# Single substitutions in a nanobody against a HigA family antidote protein

The target was an addiction module antidote protein of the HigA family, from Verrucomicrobiales, possibly one domain of it.

Target sequence: MNSKSTAIPRDPLKIPKPVSNPAAAVIRDTLEHQGISQVAAAKAMNISTAQLSDIIRQRKGVSAAIAIRFQFCFGVPADFLVRLQAQHDFQKALHAKGPDIRLEVTSLVAEA

Starting nanobody, numbered sequentially rather than by an antibody scheme: EVQLVESGGGLVQAGGSLRLSCVASGISIGDRYLAWYRQPPGNERDWVATIYRRMTFYADSVKGRFTVSRDNAKNTLYLQMNSLEPEDTATYYCWDITNNIWGQGTLVTVSS

Folding the sequences together gives this model.
Amino acid sequence: MNSKSTAIPRDPLKIPKPVSNPAAAVIRDTLEHQGISQVAAAKAMNISTAQLSDIIRQRKGVSAAIAIRFQFCFGVPADFLVRLQAQHDFQKALHAKGPDIRLEVTSLVAEA
Amino acid sequence: EVQLVESGGGLVQAGGSLRLSCVASGISIGDRYLAWYRQPPGNERDWVATIYRRMTFYADSVKGRFTVSRDNAKNTLYLQMNSLEPEDTATYYCWDITNNIWGQGTLVTVSS
Repeated sequence: MNSKSTAIPRDPLKIPKPVSNPAAAVIRDTLEHQGISQVAAAKAMNISTAQLSDIIRQRKGVSAAIAIRFQFCFGVPADFLVRLQAQHDFQKALHAKGPDIRLEVTSLVAEA
Repeated sequence: EVQLVESGGGLVQAGGSLRLSCVASGISIGDRYLAWYRQPPGNERDWVATIYRRMTFYADSVKGRFTVSRDNAKNTLYLQMNSLEPEDTATYYCWDITNNIWGQGTLVTVSS
């Protein structure tokens, strides 16, 4: 569980790669495996091509509604996508905000 | 009672290979959404690979080099890592996505 501080990178080679969203990767790779263009997929899902492109490029997350549309069109379970997206959001938030939040809150779990 | 225990980590030279194992107890891994994540030193925990039934998905940084698989009879999830690079150095975790249970991790160190 525990966070690691990344406030001060010490090695230029440790500049992080862009965070990879597994829900977006599943969508992209499913379309590639099935040979379906983003235009055709967006039409099948009844969403704009721009919406689908934003999801695949990780500009937007995968909402439950999008996951449901994708399941109906391509057979990938929607709850699988939702759980992947949730873990991605959690890890990003933990890394970006966790240290500050830790300093701002008071634990009420144990008195010892 | 549900536990996931990773093993197979160690020190390996760049270009080498390792196979990680994640043995589950208290649950059957069949029909579950399962994943490998890794946490490089000083960085966030990053997605590596995901498996559900026959569907496998990989982060772009490992695609073509890593293979996720499972053996339901041994209740074990595997990660075969080939062509290892120093940037693959991390603690590797398995994740039962369905039940939100993580293993304790196994350290992989890739030297140049």

All structures and binding outcomes here are computed predictions, with no affinity measurements behind them.

1. Y33R was made in CDR1 of the starting design, the first template. Y33 had hydrogen-bonded to target D79 and lain against D79, F80 and R83. The substitution was expected to enhance affinity, and the variant became the template. R33 formed a salt bridge with D79 and contacted target P77 and F80. Elsewhere, binder I97 reached F80 and binder D60 gained a backbone hydrogen bond to target S20. Arginine probably suited the site because it could pair with the carboxylate while resting its aliphatic stem on the phenyl ring.

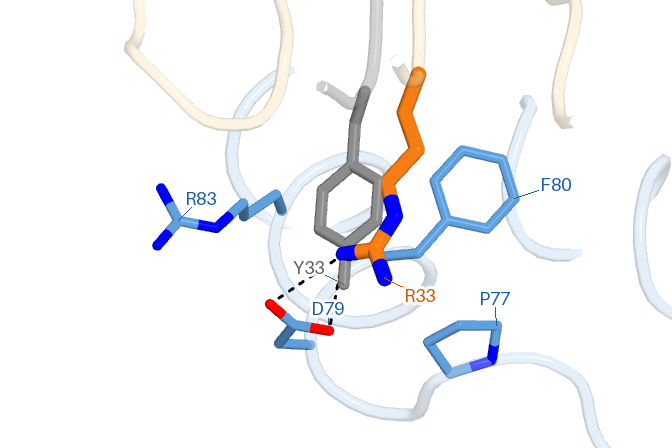
Y33R beside target P77, D79, F80 and R83, with the old side chain in gray, the new one in orange and target residues in blue. Throughout, dashed lines are the polar contacts of just the one model drawn; the discussion ignores those that don't recur across predictions.

2. F57M replaced a CDR2 phenylalanine that sat against V26 and D29 on a target helix. The calculation strongly disfavored it, and the template was kept. No reliable binding pose emerged, so contacts could not be assigned. A flexible methionine may have covered the helix surface less well than a flat, rigid ring.

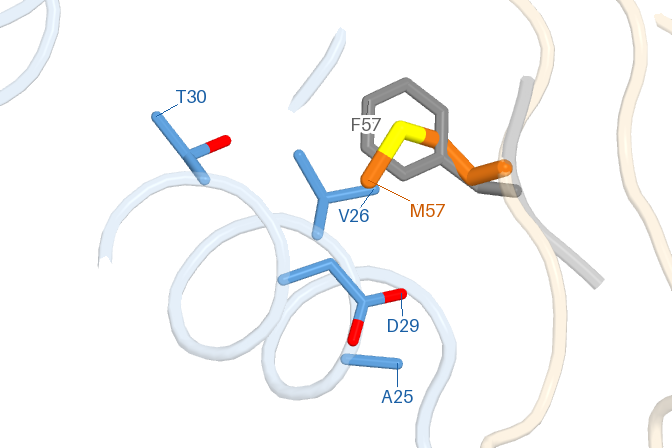
F57M with target A25, V26, D29 and T30.

3. R33I exchanged the arginine that paired with target D79 and touched P77 and F80. A large reduction in affinity was predicted, and R33 stayed. The variant could not be placed on the target with confidence. Isoleucine is hydrophobic enough for F80, but it is short and uncharged and presumably left D79 without a partner.

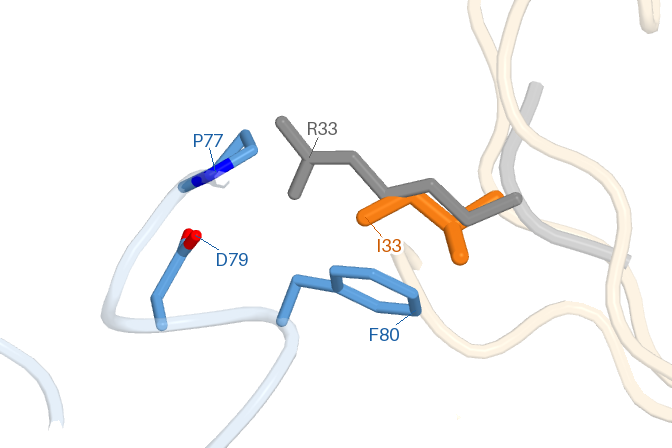
R33I with target P77, D79 and F80.

4. F57Y added a hydroxyl to the ring lying on target V26 and D29. It was predicted to be highly deleterious and was dropped. The modelled pose was too uncertain to show a cause. The hydroxyl may have crowded the site or been costly to bury, which would mean that an aromatic ring alone was not enough here.

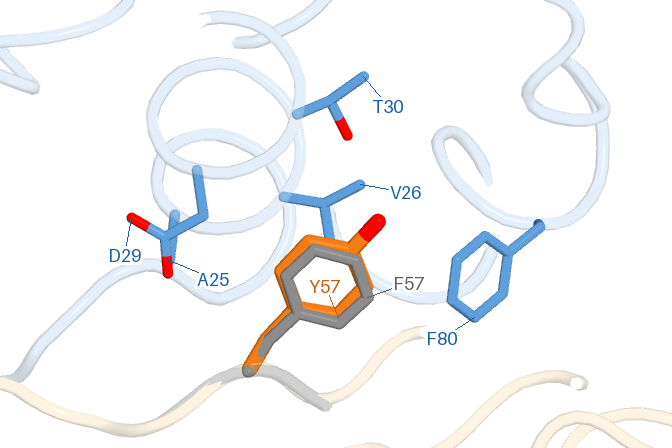
F57Y, with the variant laid onto the template's pose, beside target A25, V26, D29, T30 and F80.

5. Y58H altered a CDR2 residue that only grazed target R28. The predicted effect was neutral, so the template did not change. H58 made no persistent contact with the target, and binder D60 lost its backbone hydrogen bond to target S20. Neither interaction appeared to contribute much.

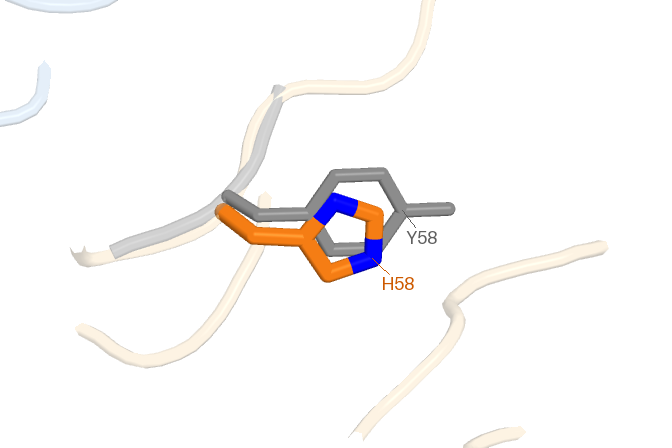
Y58H, with no target residue near enough to be drawn.

6. R33T put a small polar residue in place of the arginine contacting target P77, D79 and F80. It was expected to reduce affinity sharply and was not retained. As with isoleucine, no dependable pose was obtained. Threonine can donate a hydrogen bond, but it probably lacked both the reach and the charge to engage D79 as arginine did.

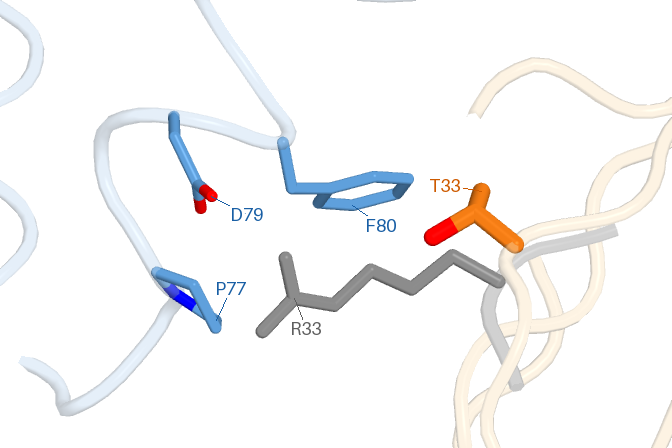
R33T with target P77, D79 and F80.

7. T98D was made in CDR3, where T98 had hydrogen-bonded through its backbone to target R83. The calculation favored this variant, and Y33R+T98D became the template. D98 kept the backbone bond and added a salt bridge to R83, the likely source of the gain. That apparently outweighed a close approach of binder R33 to the like-charged R83, and the loss of hydrogen bonds from binder E44 to target H95 and from binder D60 to target S20.

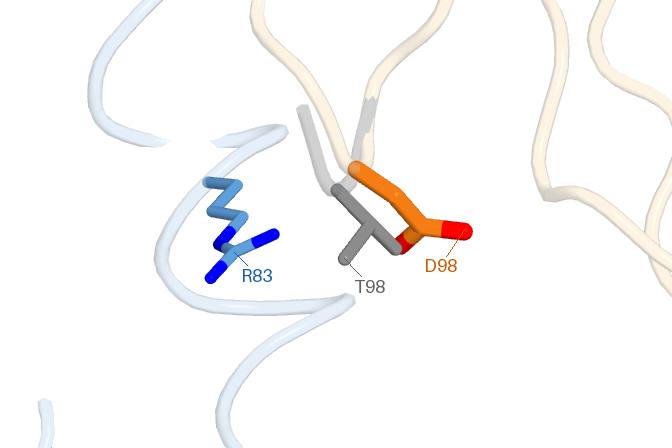
T98D with target R83.

8. M55R changed a CDR2 methionine that had only marginal contact with target T30. It was predicted to be beneficial and was carried forward, making the template Y33R+M55R+T98D. R55 lay against target H33, farther along the same helix. Arginine's length and flat guanidinium group may have let it make fuller contact with the histidine ring than methionine could. No salt bridge was seen.

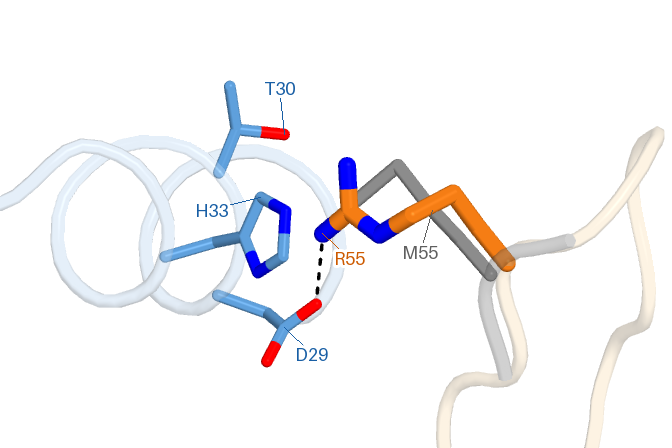
M55R with target D29, T30 and H33.

9. N100D placed a negative charge on a CDR3 residue that just brushed target Q87. Essentially no change in affinity was expected, and N100 was kept. D100 brushed Q87 in the same way. Unlike D98, this aspartate found no positive partner on the target, which probably explained why the added charge brought nothing.

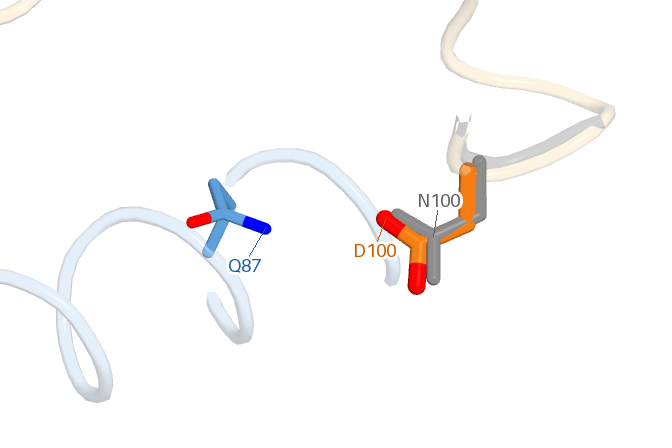
N100D with target Q87.

10. R32S shortened a CDR1 side chain that had no lasting contact with the target. The calculation neither favored nor disfavored it, and the template stood. S32 also stayed out of the interface. Binder I97 gained contact with target F80, while binder D98 came near the like-charged target D79 and lost its backbone bond to R83. These shifts were either minor or offset one another.

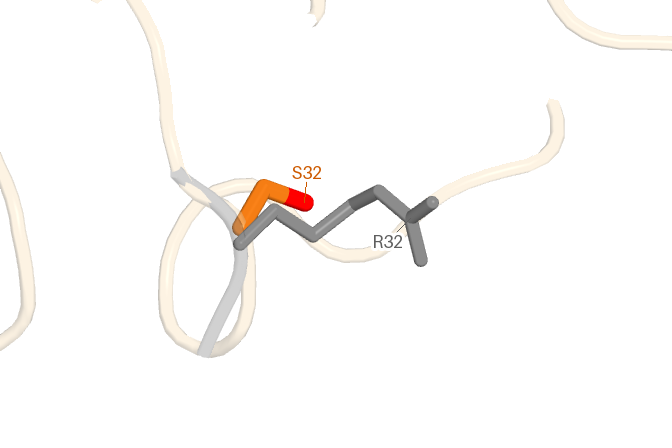
R32S, with no target residue within drawing range.

11. F57M was tried again on the template that now carried R55 and D98, with F57 still resting on target V26 and D29. Affinity was expected to fall, though less steeply than before, and F57 remained. This time a pose was obtained, in which M57 touched target A25, V26 and D29. Binder D60 lost its contact with target P18 and its backbone-to-backbone bond with V19. Binder E44 traded a backbone hydrogen bond to target H95 for a side-chain one, and binder R45 and Y52 gained contacts with target Q91 and V76, respectively. Methionine thus reached the patch, but seemingly did not seat the nanobody as the ring did.

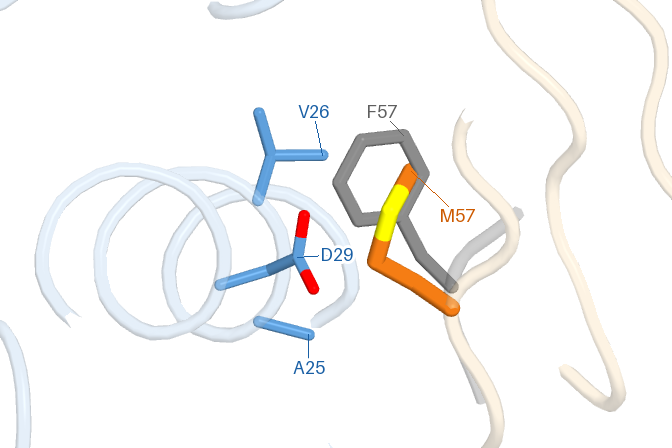
F57M in the later template, with target A25, V26 and D29.

12. T56G removed the side chain of a CDR2 residue with no stable target contact. The variant was disfavored by the calculation and set aside. G56 made no contact either. Binder D60 loosened from target P18 and V19, and binder E44 lost its backbone bond to target H95, while binder R45 gained one to target Q91. The effect was presumably indirect, with glycine making the segment between binder R55 and F57 more flexible.

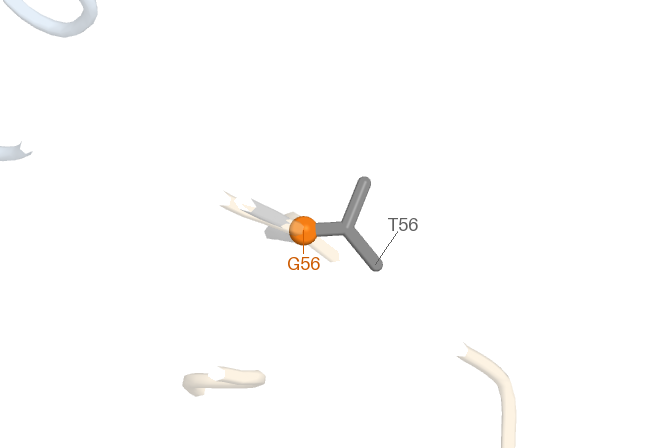
T56G, with no target residue close enough to show.

13. R33Y restored the starting tyrosine, replacing an arginine that paired with target D79, lay on F80 and sat near R83. The reversion was predicted to be strongly deleterious, so R33 was retained. Y33 kept contact with F80 but did not recover its original hydrogen bond to D79. Losing the salt bridge appeared to cost far more than was gained by removing a positive charge near R83.

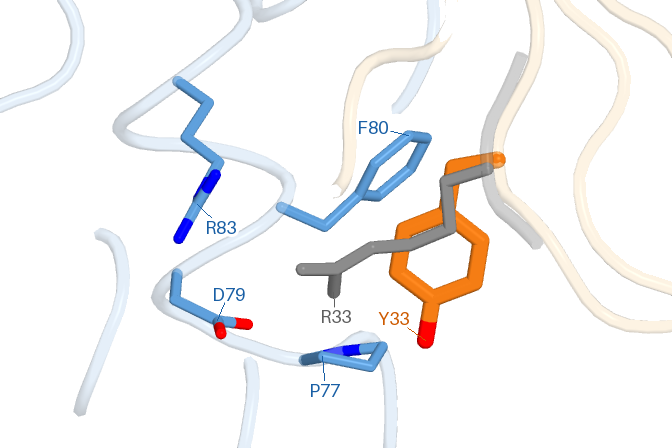
R33Y with target P77, D79, F80 and R83.

14. R55P put proline in CDR2 where arginine had rested on target H33. A large loss of affinity was predicted, and the variant was discarded. P55 had no consistent target contact, and binder D60 lost its packing on target P18 and its hydrogen bonds to V19. Beyond giving up H33, proline may have distorted CDR2, since it restricts the backbone and lacks an amide hydrogen.

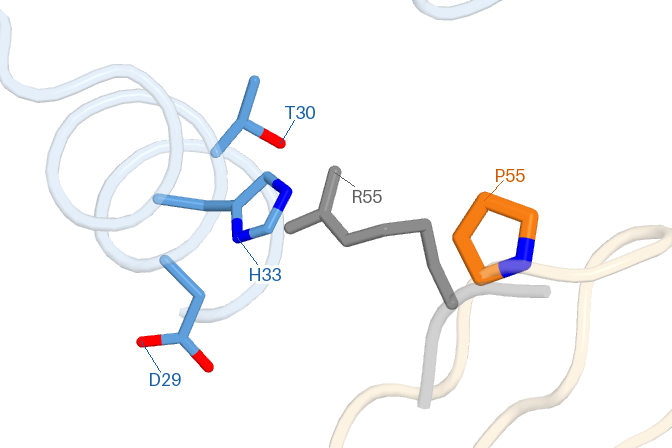
R55P with target D29, T30 and H33.

15. R33Q substituted a neutral amide for the arginine that bridged to target D79 and contacted F80, close to R83. It was expected to reduce affinity, and the template was unchanged. Q33 touched F80 but not D79, and binder D98 lost its backbone bond to R83. The penalty was milder than for isoleucine, threonine or the tyrosine reversion, perhaps because glutamine's unbranched stem best resembled arginine's. The missing charge again seemed to matter.

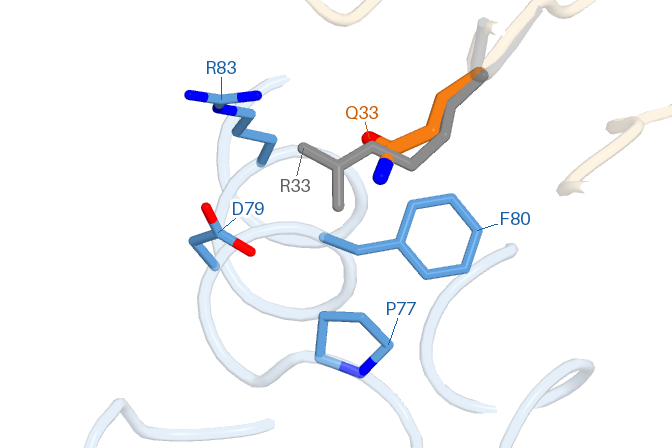
R33Q with target P77, D79, F80 and R83.

16. R55Q replaced the arginine lying against target H33 with a shorter, uncharged residue. The calculation disfavored it, and R55 stayed. Q55 made no sustained contact with the target, and no other contacts changed. This supported a contribution from the H33 contact, and suggested that proline's larger penalty had an additional backbone component.

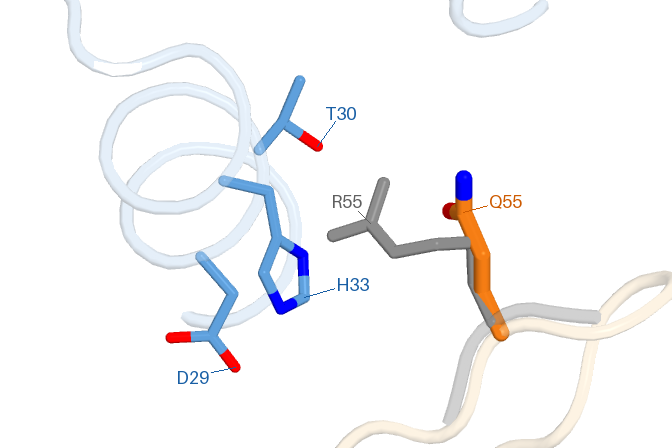
R55Q with target D29, T30 and H33.

17. D98W introduced a bulky aromatic residue where aspartate held target R83 by a salt bridge and a backbone hydrogen bond. It was predicted to be markedly deleterious and was not adopted. W98 kept the backbone bond and lay against target D79 and R83, but the salt bridge was gone. Binder R33 moved away from R83 and touched target P77. Extra packing on these charged residues apparently could not replace a complementary charge.

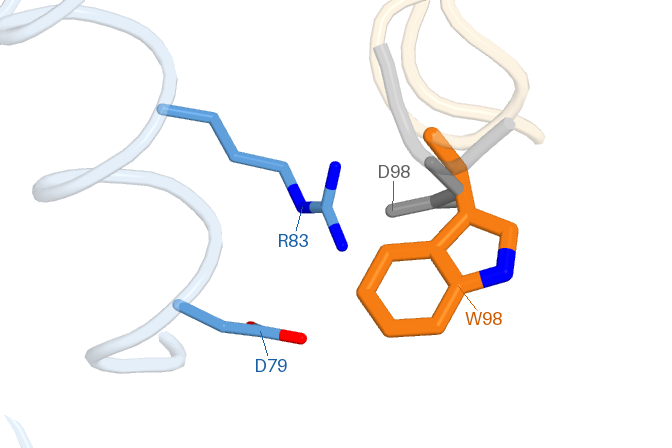
D98W with target D79 and R83.

The best design overall was Y33R+M55R+T98D. The calculation strongly favored it over the starting nanobody, and its interface was modelled with confidence.

Final sequence: EVQLVESGGGLVQAGGSLRLSCVASGISIGDRRLAWYRQPPGNERDWVATIYRRRTFYADSVKGRFTVSRDNAKNTLYLQMNSLEPEDTATYYCWDIDNNIWGQGTLVTVSS

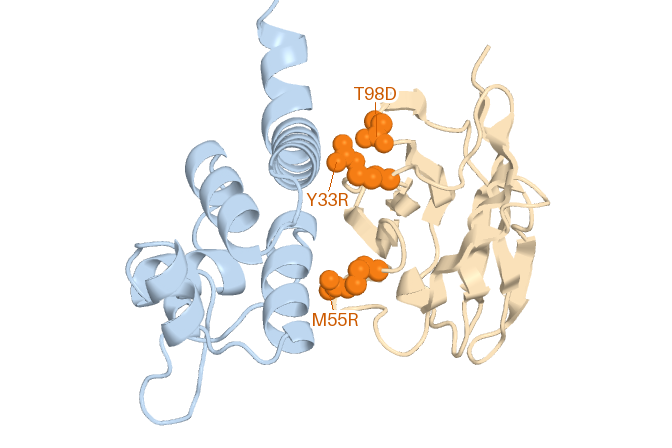
The final complex, with the target in pale blue, the nanobody in pale orange and the side chains that differ from the start as orange spheres.

For this target, the predictions favored complementary charges at the helix bearing D79 and R83: binder R33 to pair with D79 while lying on F80, and binder D98 to pair with R83. At the other main helix they favored phenylalanine at binder position 57, on target V26 and D29, and a long arginine at 55, reaching target H33.

The remaining contacts were not tested by substitution. Binder W47 covered target S20 to A25, and binder D60 engaged target P18, V19 and R28. Binder T50 and Y52 lay on target F80, and binder I97 on target R83. Binder Y37, W95 and W102 surrounded target Q87, while binder R45 and E44 met target Q91 and H95.

The predictions argued against uncharged residues at binder position 33, tryptophan at 98, methionine or tyrosine at 57, and glutamine or proline at 55. They also disfavored glycine at 56, although that position lay outside the interface. The substitutions tried at the peripheral binder positions 32, 58 and 100 were predicted to be neutral.